A binder to this site on the TonB C-terminal domain-containing protein from Bowmanella had to accommodate mixed chemistry: loops and helices in which tyrosine, valine and methionine side chains lay among lysines, acidic residues and backbone groups able to form hydrogen bonds. All structures and binding effects described here were predicted by computation, and none was measured.

Target sequence: MRAVLLCALMGLSACQSTTELAPEQDNGLPYLDLTAEQSLKPESPYWQISKHTYPSYPVSAAKDGLSGCVKLAFGINTQGQPEGYKVVASYPPGVFDQKAAQALSQWRWGPGANNSQRQPVFTQTQLDFMVEGAKNLAEAEENCGYQHNRRF

Starting nanobody sequence: QVQLQESGGGLVQAGGSLRLSCAASGNTGRIEFYGWYRQAPGKEREFVAGIATDGDTDYADSVKGRFTISRDNAKNTVYLQMNSLKPEDTAVYYCAVRAYSYSSGRPLKYYWGQGTQVTVSS

The predicted pose of the binder on its target:
């Protein structure tokens, strides 16, 4: 558990978390957990991206000239919409999380070739905030894997 | 390429006001950030104010409450309203823009203007 742990005991909603959890089911279908994979492939049999936008770059990061990334775990519900999220990792910690979540909220998927039932899934992806000439570029490349994860 | 043209600088008495403008033209792609920076003689270039496309703003402490950044998305133009100017605000002011190229997955590129002189006399 990576979130701020302010509660030592279970049962009460006194804890604060950096996540928005998806429900256990959607339209009576339990979520299939695909988070062992890094992200859905473009040809995924479950869901294929239909609307994808890049995140906004935070003004605070511009002040410091920072590159970074956020890895989010999230659900895709039966309507092809994102449901909940959890910050699995981020670099620098906390800097890009909100903008990453905001971008994710705008993404949409259509059902893949073998998904006429619209099976909801949990998955994950990385959102990059790569900036040319960033002060921390070498460290960001190490933590975020830009040269290994770049797509064209 | 993105080209930036600053305007609105000049000489002003302490306590006065100026409004800087910066128009972005050319193949702008998707602009994610406009910024104003300044450099006084013998000093490092410093951040003054910035505005992201979602409306978030930030200011250097030394100008907070006196300077206001704004933008006109239809004109790809950013403005800096500078009020209550002080002699220590004297500097060359640079516009900066960060934009994605149209190619997916490319880094945000930093574009700079040539600068406009602001001189505040006592």
């Amino acid at each position: 558990m990576r979130a701020v742990l302010l509660c030592a005991l279970m049962g009460l909603s006194a804890c604060q978390s950096t996540t928005e959890l998806a429900p256990e089911q959607d339209n009576g279908l339990p979520y299939l957990d695909l988070t062992a994979e890094q992200s859905l492939k473009p040809e995924s049999p479950y869901w294929q991206i239909s609307k994808h936008t890049y995140p906004s770059y935070p003004v605070s990061a511009a002040k410091d000239g920072l590159s970074g990334c956020v890895k989010l775990a999230f659900g895709i519900n039966t309507q092809g919409q994102p449901e909940g999220y959890k910050v699995v990792a981020s670099y620098p910690p906390g800097v890009f999380d909100q903008k990453a979540a905001q971008a994710l909220s705008q993404w949409r998927w259509g059902p893949g070739a073998n998904n006429s039932q619209r099976q909801p899934v949990f998955t994950q992806t990385q959102l990059d905030f790569m900036v040319e000439g960033a002060k921390n570029l070498a460290e960001a490349e190490e933590n975020c894997g830009y040269q290994h994860n770049r797509r064209f | 390429q993105v080209q930036l043209q600053e305007s609105g600088g000049g000489l002003v008495q302490a306590g006065g006001s100026l409004r800087l403008s910066c128009a972005a033209s050319g193949n702008t792609g998707r602009i994610e950030f406009y910024g104003w920076y300044r450099q006084a003689p013998g000093k490092e270039r410093e951040f003054v104010a910035g505005i992201a496309t979602d409306g978030d703003t930030d200011y250097a402490d030394s100008v907070k409450g006196r300077f206001t950044i704004s933008r006109d998305n239809a004109k790809n133009t950013v403005y800096l309203q500078m009020n209550s100017l002080k002699p220590e605000d004297t500097a060359v002011y640079y516009c900066a823009v960060r934009a994605y190229s149209y190619s997916s997955g490319r880094p945000l590129k930093y574009y700079w203007g040539q600068g406009t002189q602001v001189t505040v006399s006592s």

Residues were numbered sequentially along each chain, not by an antibody scheme. Each trial mutated the parent sequence, meaning the best nanobody design up to that point.

Trial 1 combined I51L/D54E/D56W in CDR2 with Y100M in CDR3. Binder I51 had grazed target V59, both aspartates had formed salt bridges with target K99, and Y100 had rested against target Y54. Predicted binding was reduced. The variant could not be placed reliably on the target. Disturbed charge pairing and a lost aromatic contact were plausible causes, but their effects could not be separated.

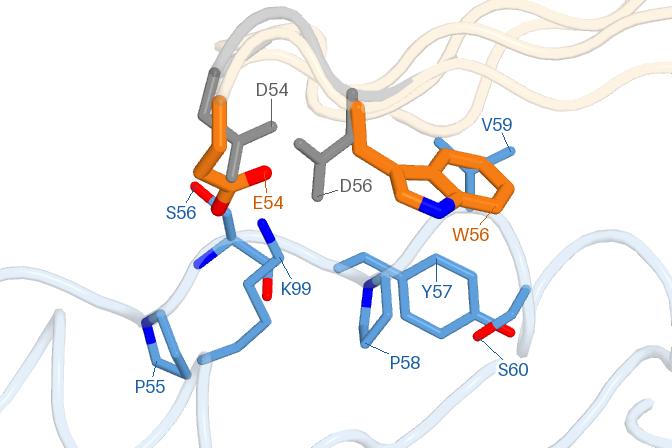
D56W and D54E laid onto the parent's pose near target S56, V59 and K99, with old side chains gray, new ones orange and target residues blue. Throughout, dashed lines are the polar contacts of just the one model drawn; the text counts only contacts that most of the models share.

Trial 2 tested R30L in CDR1, where the arginine had lain against target Y54 and hydrogen-bonded to its backbone. The mutation was computed to be unfavorable. No dependable pose emerged, but a leucine side chain cannot donate a hydrogen bond, which suggested that the polar contact mattered.

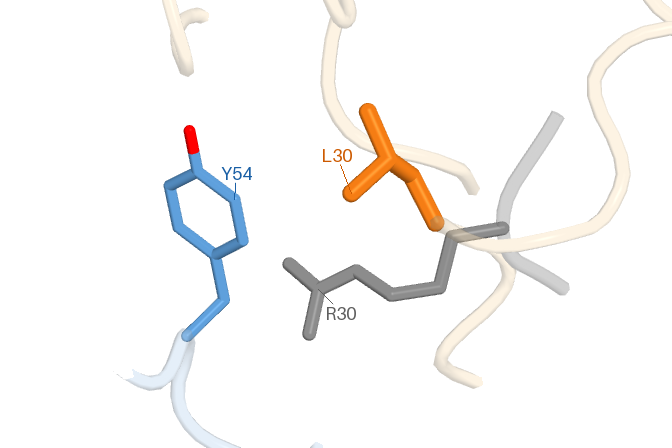
R30L beside target Y54.

In trial 3, F33E/D54E altered a CDR1 ring that had covered target V59 and A62, and a CDR2 partner of target K99. The pair was expected to hurt. Its binding geometry was uncertain. Putting a carboxylate against nonpolar side chains was probably costly, although the longer acid at position 54 may also have contributed.

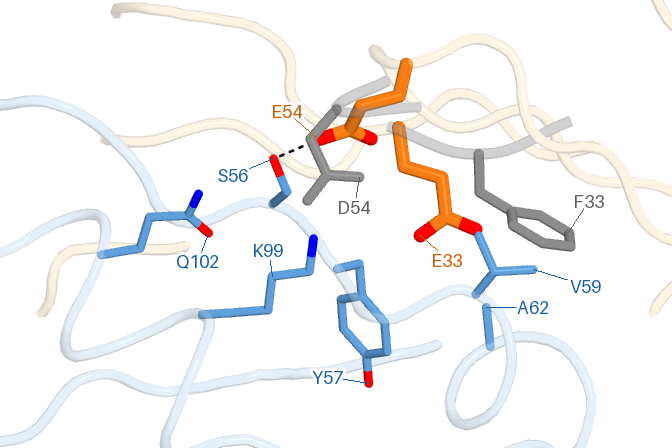
D54E and F33E with target V59, A62 and K99.

Trial 4 introduced P107I in CDR3, replacing a proline that had contacted target M130, V131 and E132. Predicted binding improved, and the mutation was carried forward. The isoleucine touched target M130 and E132, while binder R106 gained a contact with target Y54. Removing the proline's backbone constraint may have let the loop settle more favorably.

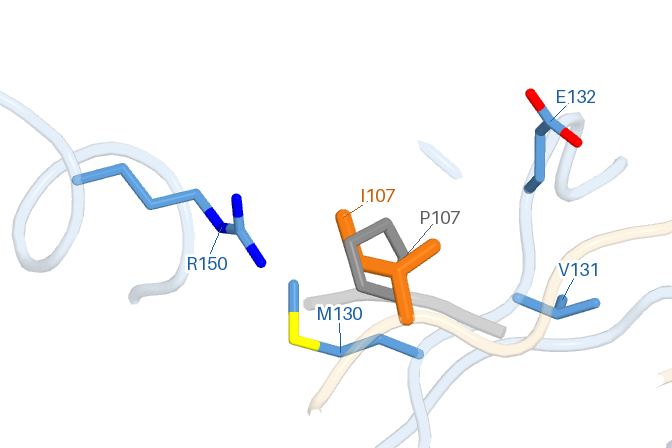
P107I against target M130, V131 and E132.

Trial 5 shortened the next CDR3 side chain with L108V. The leucine had packed against target Y57 and V131, with its backbone hydrogen-bonded to those of target M130 and E132. The variant was far inferior by the score. It yielded no trustworthy pose, so the cause was uncertain; a β-branched residue may have fitted poorly into the loop as it then stood.

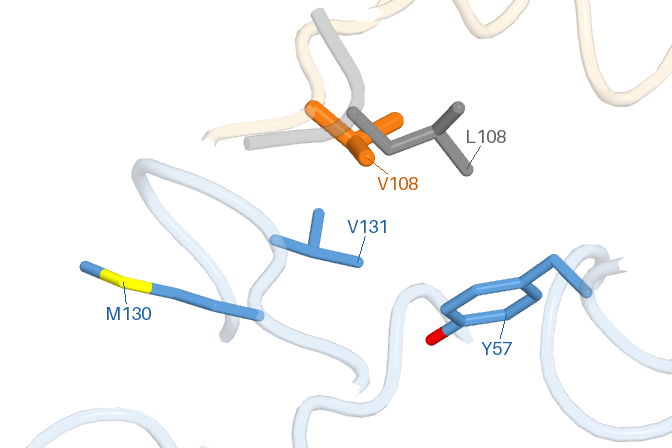
L108V near target Y57, M130 and V131.

Trial 6 placed T53D in CDR2, where threonine had only brushed target S56. The change was computed to be unfavorable. The aspartate nevertheless formed a hydrogen bond with that serine, so the contacts did not explain the result. One possibility was the cost of adding another negative charge beside binder D54 and D56.

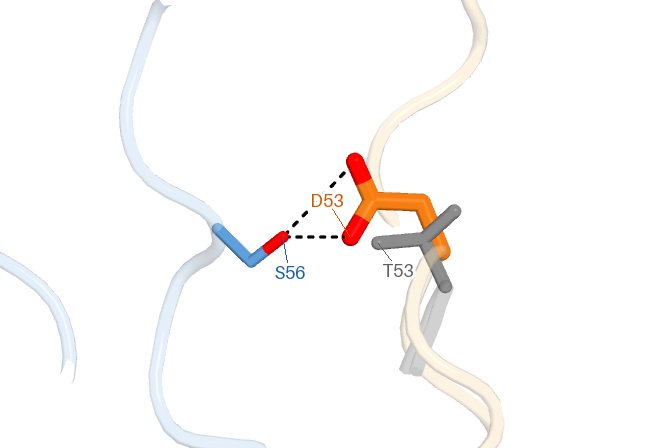
T53D next to target S56.

In trial 7, Y110N replaced a CDR3 tyrosine whose backbone had hydrogen-bonded to target E132. The mutation was expected to help and entered the parent sequence. The backbone bond persisted, and binder R30 gained a hydrogen bond to the backbone of target P55. The ring thus appeared dispensable, and the benefit may have come from a small shift in how the nanobody sat.

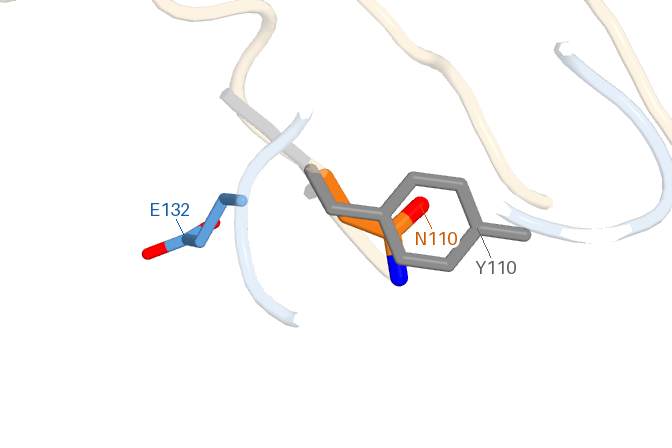
Y110N alongside target E132.

Trial 8 made two CDR3 mutations, R106P/L108V. Binder R106 had contacted target Y54 and M130 and formed a salt bridge with target D128; L108 had packed against target Y57 and V131 and paired with the target backbone. The variant was superior by the score, and both mutations were kept.

Proline retained the two packing contacts without the salt bridge, and valine reproduced the leucine's interactions. Binder Y100 gained a hydrogen bond to the backbone of target P55, whereas binder R98 and I107 lost contact with target V131 and M130, respectively. Since L108V alone had been strongly unfavorable, proline may have shaped the loop to suit valine, although Y110N had also been added in the meantime.

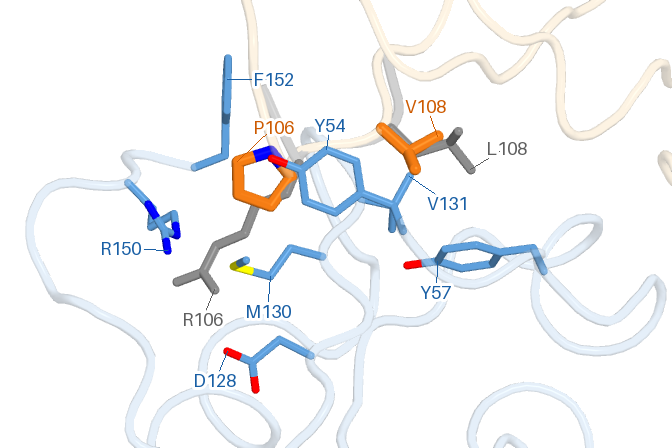
L108V and R106P among target Y54, Y57, D128, M130 and V131.

Trial 9 examined T53H/I107W. In the parent sequence, T53 lay at the edge of contact with target S56 and I107 rested on target E132. Predicted binding was greatly reduced. Histidine remained marginal, while tryptophan spread across target M130, V131, E132, L137 and Y146. Binder D56 regained a salt bridge with target K99, but binder E32 and N110 lost hydrogen bonds to target Y57 and E132, and binder P106 left target Y54. The bulky indole probably displaced the rest of the interface, though its effect was not isolated.

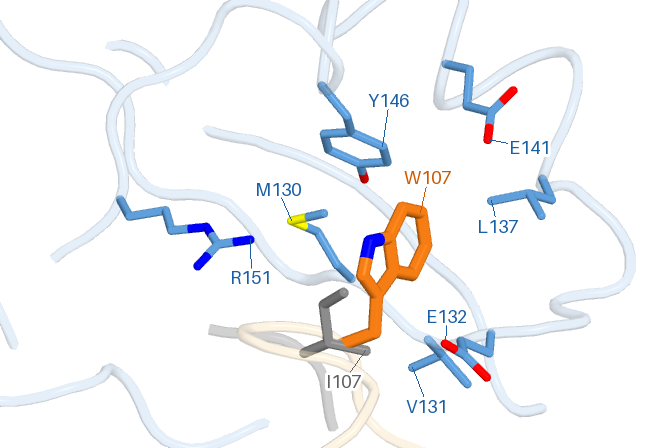
I107W with target M130, V131, E132, L137 and Y146.

In trial 10, F33Y/G105L changed the CDR1 ring lying on target V59, A62 and K63 and a CDR3 glycine that scarcely reached target Y54. Predicted binding was essentially unchanged, and the parent sequence was retained. Tyrosine kept the ring's contacts and leucine packed against target Y54, suggesting that both additions were tolerated.

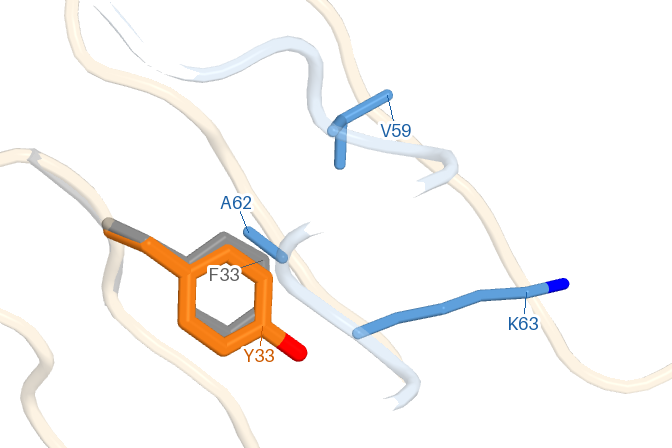
F33Y over target V59, A62 and K63.

Trial 11 tested Y102L at a CDR3 position with no persistent target contact. The mutation was computed to be about neutral and was not adopted. Leucine also made no lasting contact, consistent with a position outside the interface.

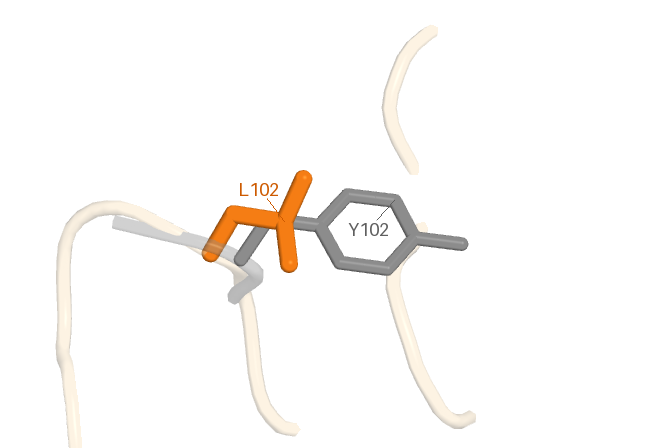
Y102L, with no target residue close enough to be drawn.

Trial 12 applied G105L alone to the glycine that had skimmed target Y54. By the score, the variant was roughly equal to the parent sequence, which stayed in place. Leucine again lay against that tyrosine; any gain from the contact may have been offset by losing glycine's backbone freedom.

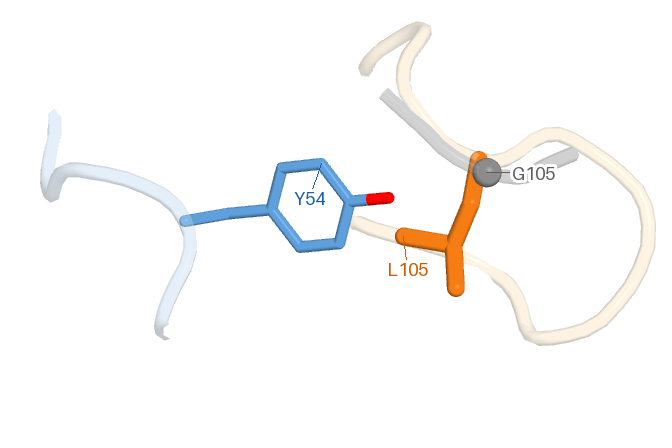
G105L beside target Y54.

Trial 13 introduced I107F where isoleucine had contacted target E132. This single mutation was expected to hurt severely. Phenylalanine touched target M130, V131 and E132, and binder R30 gained packing against target Y54, so the contacts alone did not account for the loss. Together with trial 9, the result suggested that a large aromatic ring fitted this position poorly.

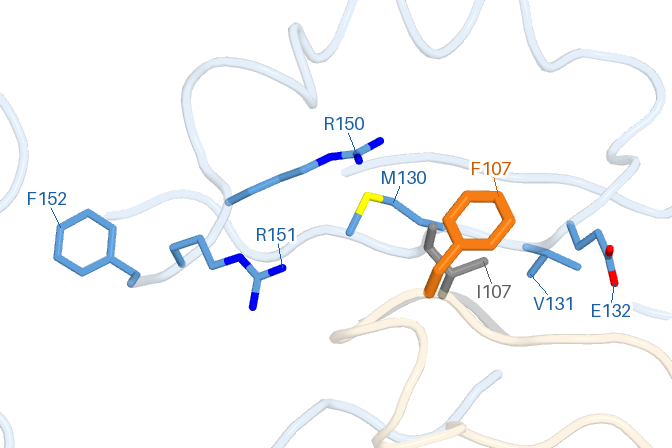
I107F near target M130, V131 and E132.

Trial 14 paired F33W/D58N. Binder F33 had covered target V59, A62 and K63, while D58 in CDR2 had touched target V59 and formed a salt bridge with target K63. The pair was computed to be highly unfavorable. Both new residues kept the packing contacts, but the salt bridge disappeared. Leaving the lysine unpaired was a likely cause, although tryptophan's bulk could not be excluded.

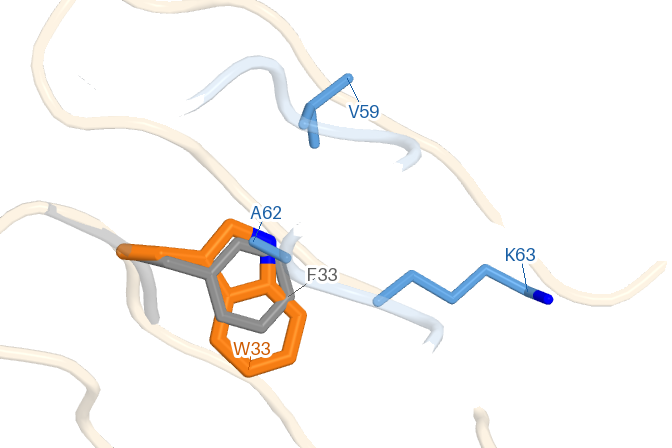
F33W against target V59, A62 and K63.

Trial 15 spanned all three CDRs with F33L/A52M/V108Q/N110H. Binder F33 had lain on target V59, A62 and K63, and A52 against the same valine. Binder V108 had contacted target Y57 and V131 and paired with the target backbone, while N110 had hydrogen-bonded to target E132. Predicted binding was sharply reduced. No reliable complex was obtained. A polar glutamine at a hydrophobic contact or crowding by methionine could have contributed, but no single mutation could be blamed.

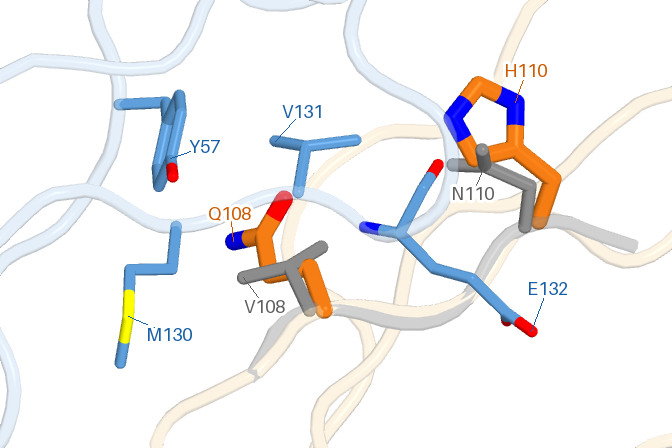
V108Q and N110H with target Y57, M130, V131 and E132.

Trial 16 combined T53R/Y102L/G105L/I107V. Binder T53 and G105 had made glancing contact with target S56 and Y54, respectively, Y102 had lacked a steady partner, and I107 had touched target E132. The combination was computed to be favorable, and all four mutations were kept. Arginine hydrogen-bonded to target S56, L102 stayed unengaged, L105 met target Y54, and V107 contacted target M130, V131 and E132. Because Y102L and G105L had each been neutral, T53R and I107V were the likelier contributors, although neither was tested alone.

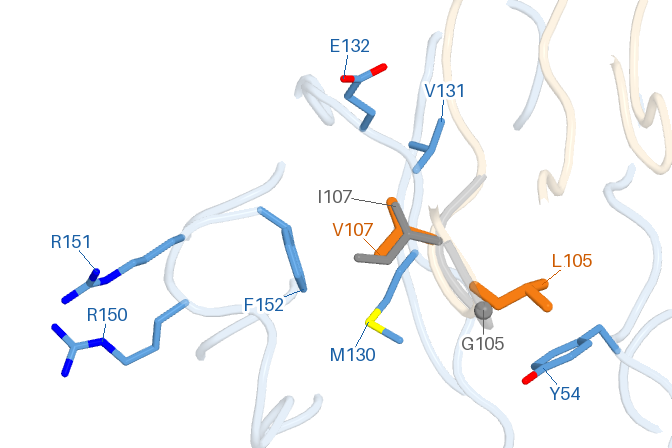
I107V and G105L near target Y54, M130, V131 and E132.

The trial 16 design was the best overall. It carried T53R/Y102L/G105L/R106P/P107V/L108V/Y110N relative to the start, was far superior to it by the score, and had a confidently predicted interface.

Final nanobody sequence: QVQLQESGGGLVQAGGSLRLSCAASGNTGRIEFYGWYRQAPGKEREFVAGIARDGDTDYADSVKGRFTISRDNAKNTVYLQMNSLKPEDTAVYYCAVRAYSLSSLPVVKNYWGQGTQVTVSS

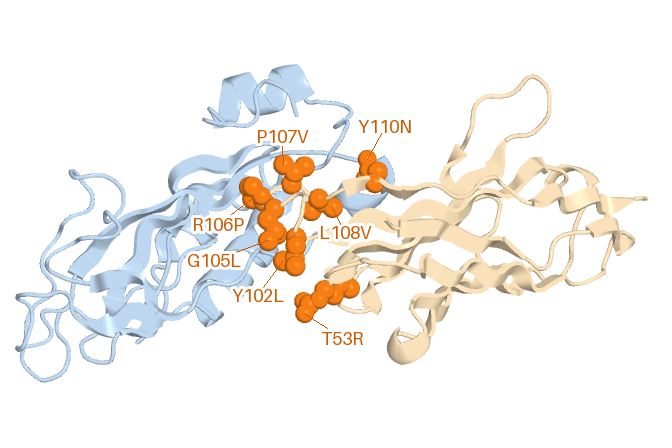
The whole final complex, with the target pale blue, the binder pale orange and side chains that differ from the start shown as orange spheres.

Overall, the predictions favored a CDR3 that paired its backbone with target M130 and E132 and presented compact nonpolar side chains to target Y54, Y57, M130 and V131. The preferred binder residues were proline at 106 and valine at 107 and 108, with V108 accepted only alongside P106 and N110. Binder N110 and K109 supplied hydrogen bonds and a salt bridge to target E132, while binder R30, E32 and Y100 hydrogen-bonded to the target backbone at Y54, P55 and Y57.

Facing the target helices, the predictions favored phenylalanine or tyrosine at binder position 33, over target V59 and A62, and aspartates at 54 and 58, opposite target K99 and K63. Framework residues Y37 and F47 also met target K63. At binder position 53, arginine was compatible with target S56, whereas aspartate was disfavored. The predictions also argued against leucine at 30, aromatic bulk at 107 and, on evidence from combined mutations only, an acid at 33 or removal of the charges facing the lysines. Additional contacts alone did not reliably improve predicted binding.